# Sequence edits to a minibinder against a Halomonas PanZ family protein

The target was an acetyl-CoA sensor PanZ family protein from Halomonas.

Target sequence: MPVTLQHVDQTRWTQDPQARHDLIRIYRDADPACLAPEAAEAFVAEHLRAGNGFACALFNARLLGAVAVTSTADGTWQLSHLCVRAETRGRGVATRLLALVAADARTRAHRRLGVASPTSAEGALYARLGHEVDGDGRVLTGTPEEAP

Starting binder sequence: SEKDKIGEELLKTIKKAKKEVEKNIKTEDDTNLYLLPSVLKDDINDGILSYKQSVIDYNAFLELKIRFSSKPKIASDIQSFIDLLDEYIIKLAQ

The predicted pose of the binder on its target:
Amino acid sequence: MPVTLQHVDQTRWTQDPQARHDLIRIYRDADPACLAPEAAEAFVAEHLRAGNGFACALFNARLLGAVAVTSTADGTWQLSHLCVRAETRGRGVATRLLALVAADARTRAHRRLGVASPTSAEGALYARLGHEVDGDGRVLTGTPEEAP
Amino acid sequence: SEKDKIGEELLKTIKKAKKEVEKNIKTEDDTNLYLLPSVLKDDINDGILSYKQSVIDYNAFLELKIRFSSKPKIASDIQSFIDLLDEYIIKLAQ
Repeated sequence: MPVTLQHVDQTRWTQDPQARHDLIRIYRDADPACLAPEAAEAFVAEHLRAGNGFACALFNARLLGAVAVTSTADGTWQLSHLCVRAETRGRGVATRLLALVAADARTRAHRRLGVASPTSAEGALYARLGHEVDGDGRVLTGTPEEAP
Repeated sequence: SEKDKIGEELLKTIKKAKKEVEKNIKTEDDTNLYLLPSVLKDDINDGILSYKQSVIDYNAFLELKIRFSSKPKIASDIQSFIDLLDEYIIKLAQ
């Protein structure tokens, strides 16, 4: 059973209780310095209500990991809040998810990837996947497109 | 609770099988053998495993058992997962 890509938008969040439950569960395992566990549901709900989405790692009908995606007017996908369920870490889920997102951005919409990531661990992972901080259609380290 | 005890037993069974599964990893699907028991234990302990999802997991473990039918130690460990999950499904139906 492979890990595959599933996008979760407001519609899926509303219509798929399993996806909603899984996505909240993922973010309860986030680094507390970045996102308090009790804020997981509000974070996901607010991100989706703003018209944004999550790219998720789907395995056996469950979401095991996610990265928040914000689309800019020029079609760049800004990535933030990469998180994998703690019990499934160290098994390549985050690496696989980012590879799937990069391939999807490249093949579907010719989209650039930007990274609005505050942690050095996320940056190291993006670098291991061969993505650069700039350049069209590559991971970018930069300012979030939707600053609060 | 009995659900928490089942979750702990699943974790012990995962640890027991870890070395043997790692020796037999040939594809990305083989690496996923650790994802299934781990996420199942989490869902059981968190009380979020639905009946529908439990049936999906049960069938996935049956497929994994068949895949390792030539390796009795691994197949036995997978059968232990199946037995624990069956016990959990019975309690969900109560």

All structures and binding outcomes described here were computed, and none was measured.

Trial 1. The starting binder received T31→V, and the predicted outcome was a large decline in binding. T31, in binder helix 2, had only grazed target R91, and the variant could not be placed reliably on the target. Valine has nearly the shape of threonine but no hydroxyl, so that polar group may have mattered locally. The faint contact did not explain so large a loss.

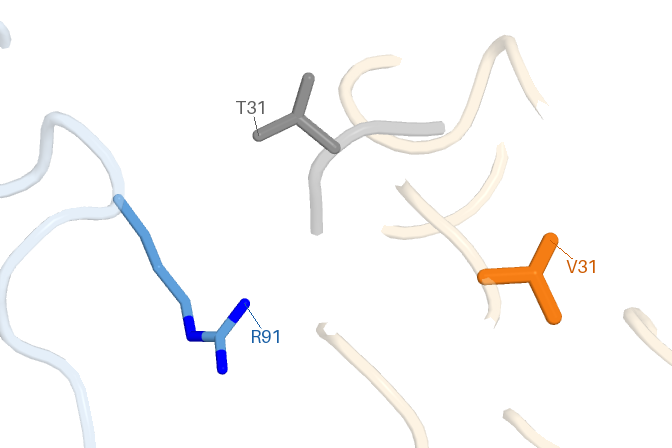
T31→V beside target R91, with the variant laid onto the earlier design's pose and the old side chain in gray, the new one in orange and target residues in blue. The close-ups each come from a single predicted structure, whose polar contacts are dashed; the text follows the consensus of the predictions, so the two can differ.

Trial 2. With L11→F + V39→L + I56→V + D57→S, the modelled association deteriorated sharply, leaving no dependable pose. Binder V39 had rested against target R62, L64 and R85. In helix 3, I56 had lain against target N60 and A61, while D57 had hydrogen-bonded to N60 and formed a salt bridge with R62. L11, in helix 1, had no lasting target contact. Serine cannot supply the charge of D57, a plausible cost, although no edit was isolated.

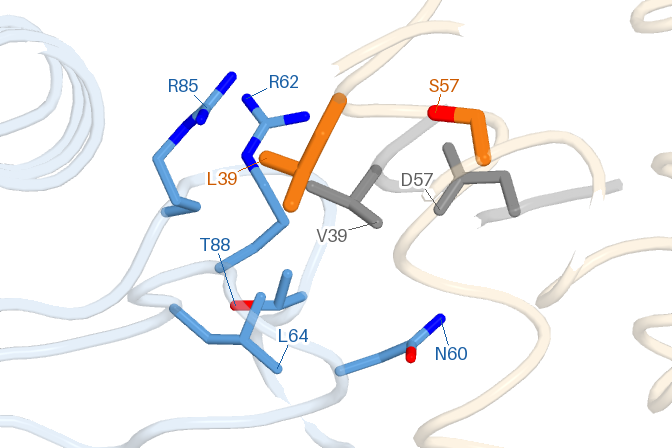
V39→L and D57→S with target N60, R62, L64, R85 and T88.

Trial 3. When V39→M was introduced alone, the predicted verdict was a large improvement. Methionine kept the helix 2 packing against target R62 and L64 but not R85. Binder N32 gained contact with target M1, and D43 gained a hydrogen bond to Q18 while approaching the like-charged D22. Binder L35 lost target R91 and V93, and S38 lost E87. The longer, flexible side chain may have fitted better against the target's leucine and arginine stem, though these mixed shifts did not explain the size of the gain. This variant became the running best.

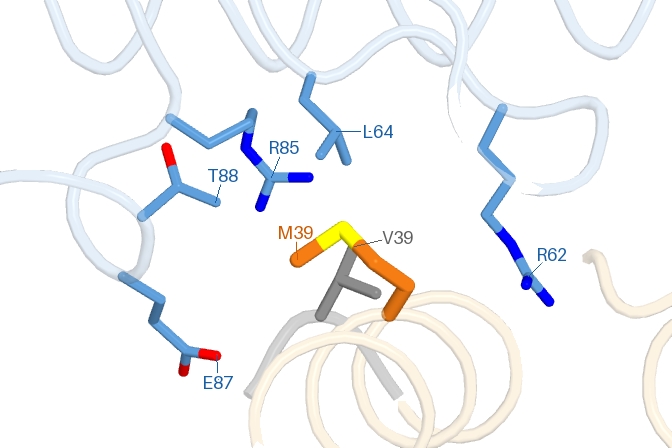
V39→M with target R62, L64, R85, E87 and T88.

Trial 4. The next edits were N32→Q + S38→G + K41→F + D43→A, and predicted binding fell steeply. No trustworthy complex emerged. All lay in helix 2, where N32 had hydrogen-bonded to the backbone of target M1 and packed against M1 and F59. Binder S38 had brushed target E87, and K41 had formed a salt bridge with it. Binder D43 had paired with target R25 and R62 and hydrogen-bonded to Q18. Removing charges and adding a helix-weakening glycine could both have contributed.

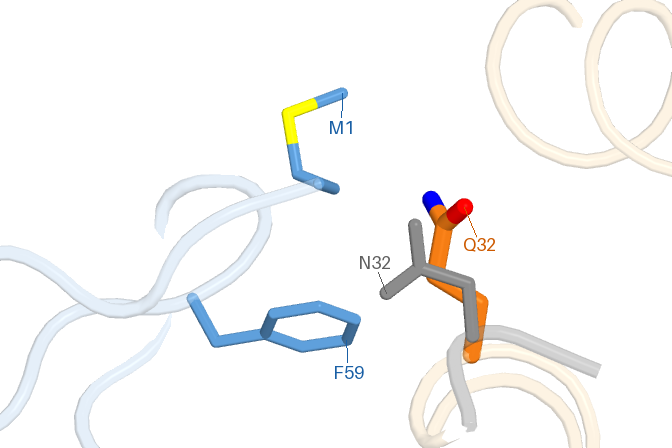
N32→Q with target M1 and F59.

Trial 5. With D42→L, the computed association weakened. The helix 2 aspartate had formed a salt bridge with target R85 while lying near the like-charged E87. Leucine packed against both, and binder D43 lost its links to target Q18 and R25. Relief of the repulsion apparently did not compensate for placing a nonpolar group among charged residues.

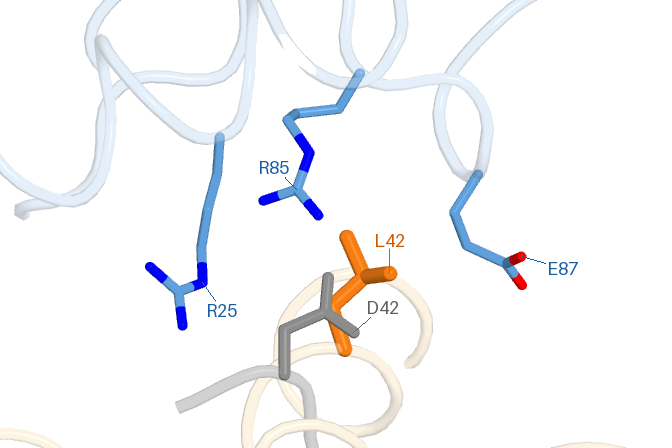
D42→L with target R25, R85 and E87.

Trial 6. Once Y34→K + L36→H + D57→G + A60→S were introduced, the prediction was severe impairment, without a credible binding pose. Binder Y34 had leaned on target R91, L36 on F59 and N60, and A60 on M1, while D57 had engaged N60 and R62. Lysine near R91 could have been repelled, histidine and serine made nonpolar contacts more polar, and glycine removed the carboxylate. Their separate effects remained unknown.

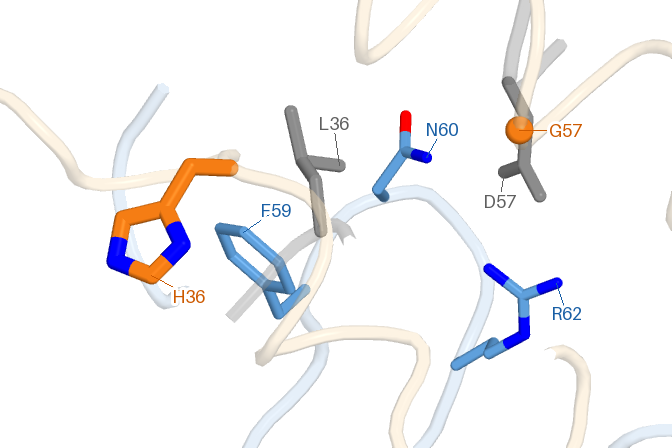
L36→H and D57→G with target F59, N60 and R62, the variant laid onto the earlier design's pose.

Trial 7. The binder received L10→M + K12→E + L64→F + S76→E, and the predicted outcome was a large decline. Positions 10 and 12 in helix 1 and 76 in helix 4 made no persistent target contact before or after. In helix 3, the new F64 reached target M1, which binder N32 ceased to touch. Binder D42 replaced D43 as a partner of target R25. These modest changes did not account for the loss, which may have arisen within the binder's fold.

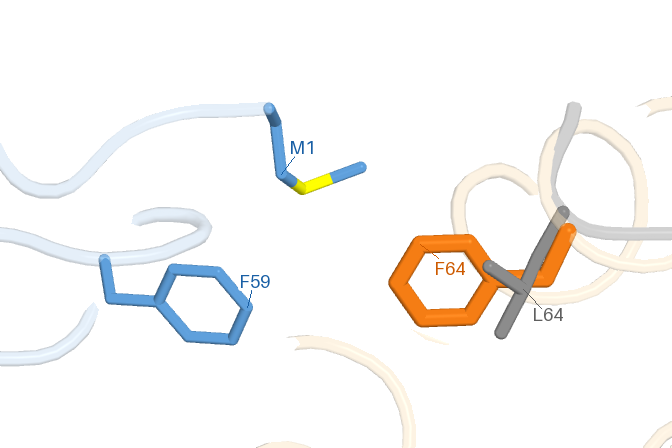
Binder L64→F with target M1 and F59.

Trial 8. With D30→Y, the modelled association worsened. The aspartate, early in helix 2, had no regular target partner, and tyrosine only skimmed target R91. The contacts offered little explanation, although an acidic residue near the start of a helix often stabilizes it.

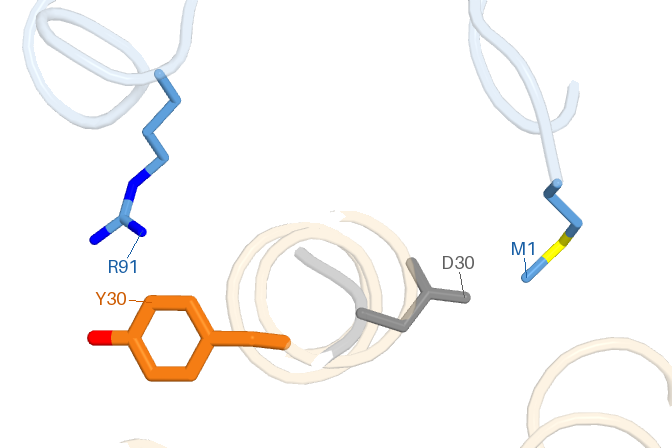
D30→Y with target M1 and R91.

Trial 9. When D46→N was introduced, the predicted verdict was impairment. Asparagine stayed against target R25 but could not maintain the salt bridge made by the helix 2 aspartate. Binder D43 also lost R25 and Q18, although D42 picked up R25. Because the edit preserved size, the result suggested that negative charge mattered at position 46.

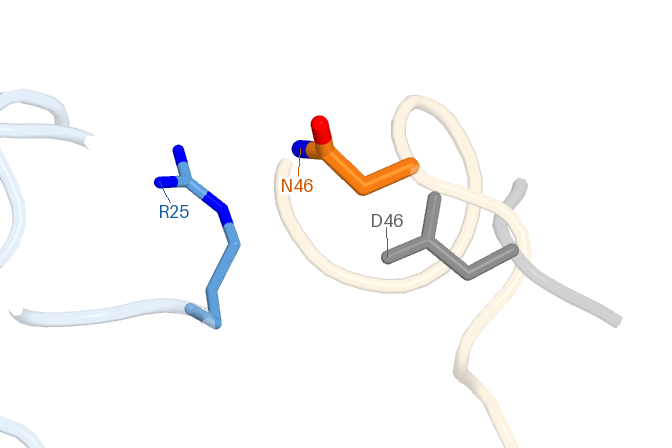
D46→N with target R25.

Trial 10. The next edits were T13→I + E28→Q + P37→L + I56→K, and predicted binding improved. Binder positions 13, 28 and 37 had no sustained target contact on either side of the change. K56 kept the packing of I56 against target A61 but not N60. Binder L35, S38 and M39 regained target R91, E87 and R85, respectively, while N32 lost M1 and D43 lost R25. Removing a proline may have regularized helix 2, but no edit could be credited alone. All were carried into the new running best.

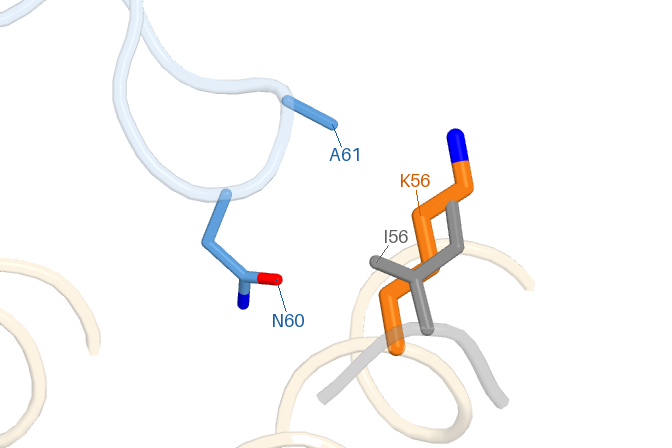
I56→K with target N60 and A61.

Trial 11. With L40→M, the computed association held about steady. Both side chains at this helix 2 position made only glancing contact with target R62, which probably explained the tolerance. Binder L36 lost target F59 and N60, and S38 lost E87, without evident cost. The running best kept leucine.

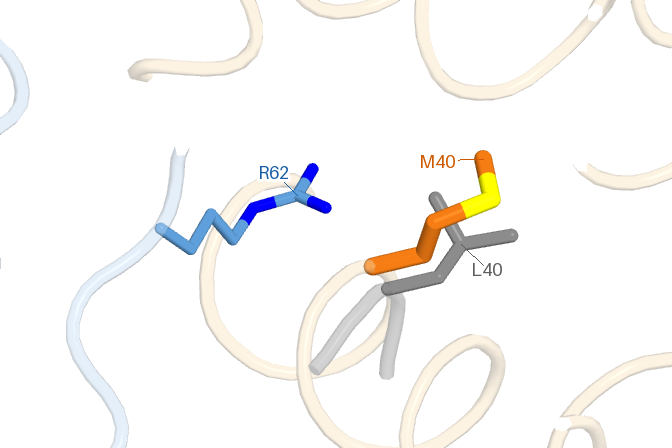
L40→M with target R62.

Trial 12. Once L35→V was introduced, the prediction was weaker binding. From helix 2, leucine had spanned target F59, L64, T88 and R91, whereas the shorter valine reached only F59 and L64. Binder D57 also lost its salt bridge with target R62. This largely nonpolar patch appeared to suit the reach of leucine, which also favors a helix more than valine does.

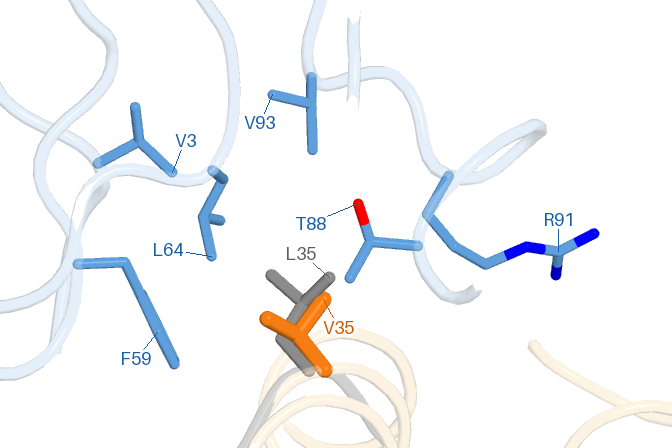
L35→V with target V3, F59, L64, T88, R91 and V93.

Trial 13. The binder received L64→I, and the predicted outcome was essentially no change. In the running best this leucine had touched target M1. Isoleucine did not, but binder L36 took up contact with M1, so the original contact appeared dispensable. The edit was not retained.

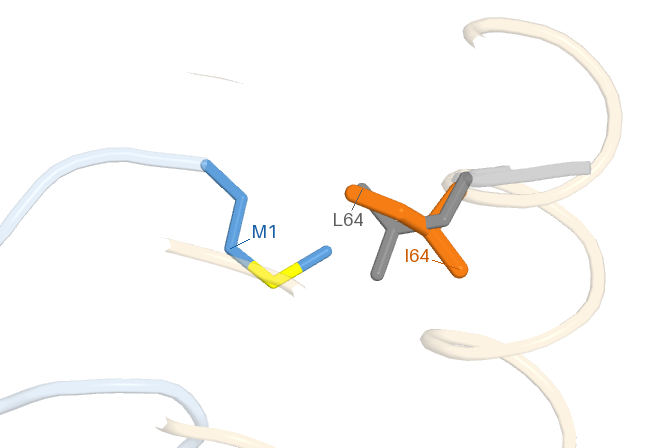
Binder L64→I with target M1.

Trial 14. With Y34→W, the modelled association stayed about the same. Tryptophan preserved the packing against target R91 and extended to T88, while neighboring binder L35 lost R91. Either aromatic ring could plausibly lie along the arginine, and the larger one seemed merely to redistribute contact. Tyrosine was kept.

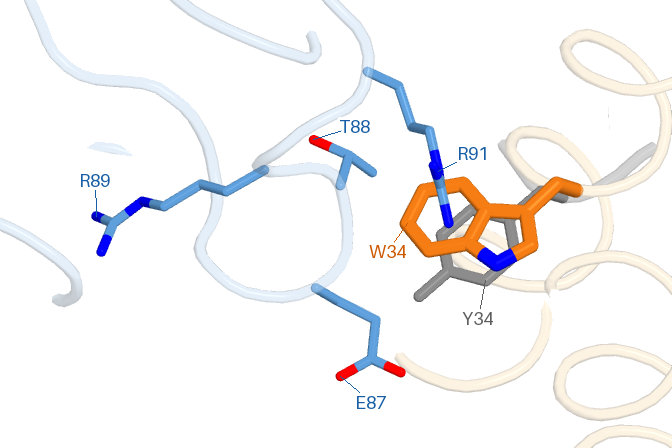
Y34→W with target E87, T88, R89 and R91.

Trial 15. When K56→H was introduced, the predicted verdict was little change. Histidine gave up the packing against target A61 and only brushed N60. Binder Q53 lost its hydrogen bond to the N60 backbone and D57 its salt bridge with R62, while L35, L36 and K41 gained packing against target V93, M1 and E87, respectively. These shifts may have offset one another, and lysine was kept.

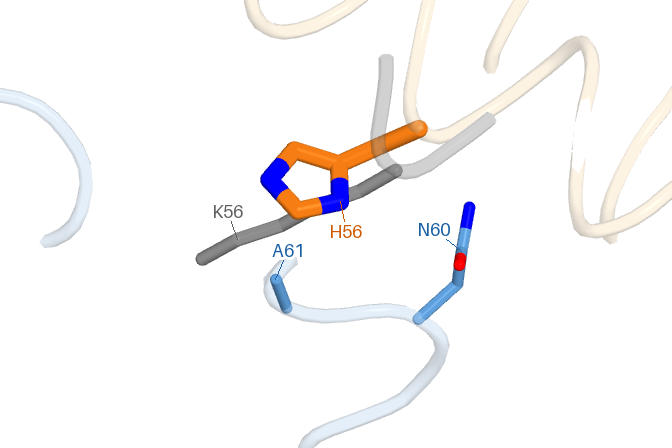
K56→H with target N60 and A61.

Trial 16. The binder received D42→R, and predicted binding was about unchanged. Aspartate had paired with target R25 and R85 while lying near E87. Arginine instead paired with target D29 and E87 while lying near the like-charged R25, and binder K18 and K41 lost their salt bridges with E87. This mixed-charge surface apparently offered partners for either sign, which the leucine of trial 5 could not use. The edit was not retained.

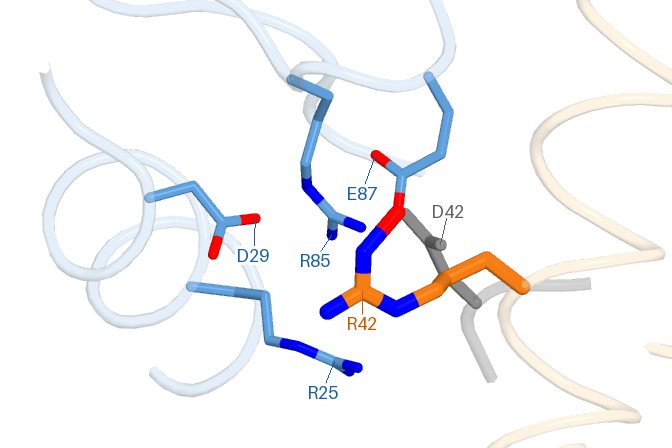
D42→R with target R25, D29, R85 and E87.

The best design overall came from trial 10 and carried T13→I + E28→Q + P37→L + V39→M + I56→K. Its modelled interface was confident, and its predicted binding was far better than that of the starting binder.

Final binder sequence: SEKDKIGEELLKIIKKAKKEVEKNIKTQDDTNLYLLLSMLKDDINDGILSYKQSVKDYNAFLELKIRFSSKPKIASDIQSFIDLLDEYIIKLAQ

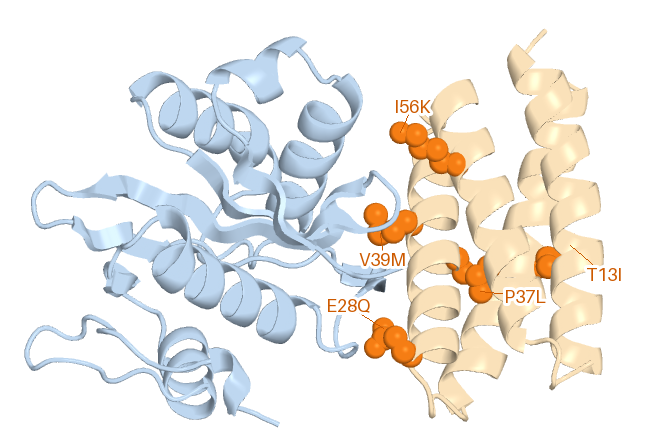
The whole final complex, with the target in pale blue, the binder in pale orange and side chains that differ from the start as orange spheres.

For this target, the predictions favored an interface carried mainly by binder helix 2, with long nonpolar side chains at its center. Methionine was preferred to valine at 39, against target R62, L64, R85 and T88, and leucine to valine at 35, against F59, L64, T88 and R91. Beside them, either tyrosine or tryptophan served at 34. Toward the target's arginines, the predictions favored an acid at binder position 46 for R25 and a charged residue of either sign at 42. Binder D43 and D57 paired with target R62 in the final model, but were replaced only alongside other edits, so their individual importance remained uncertain. Binder positions 40, 56 and 64 tolerated the single edits tried. The predictions argued against shortening L35, neutralizing D46, placing leucine at 42, and introducing tyrosine at 30 or valine at 31, even though those last positions had little or no contact with the target.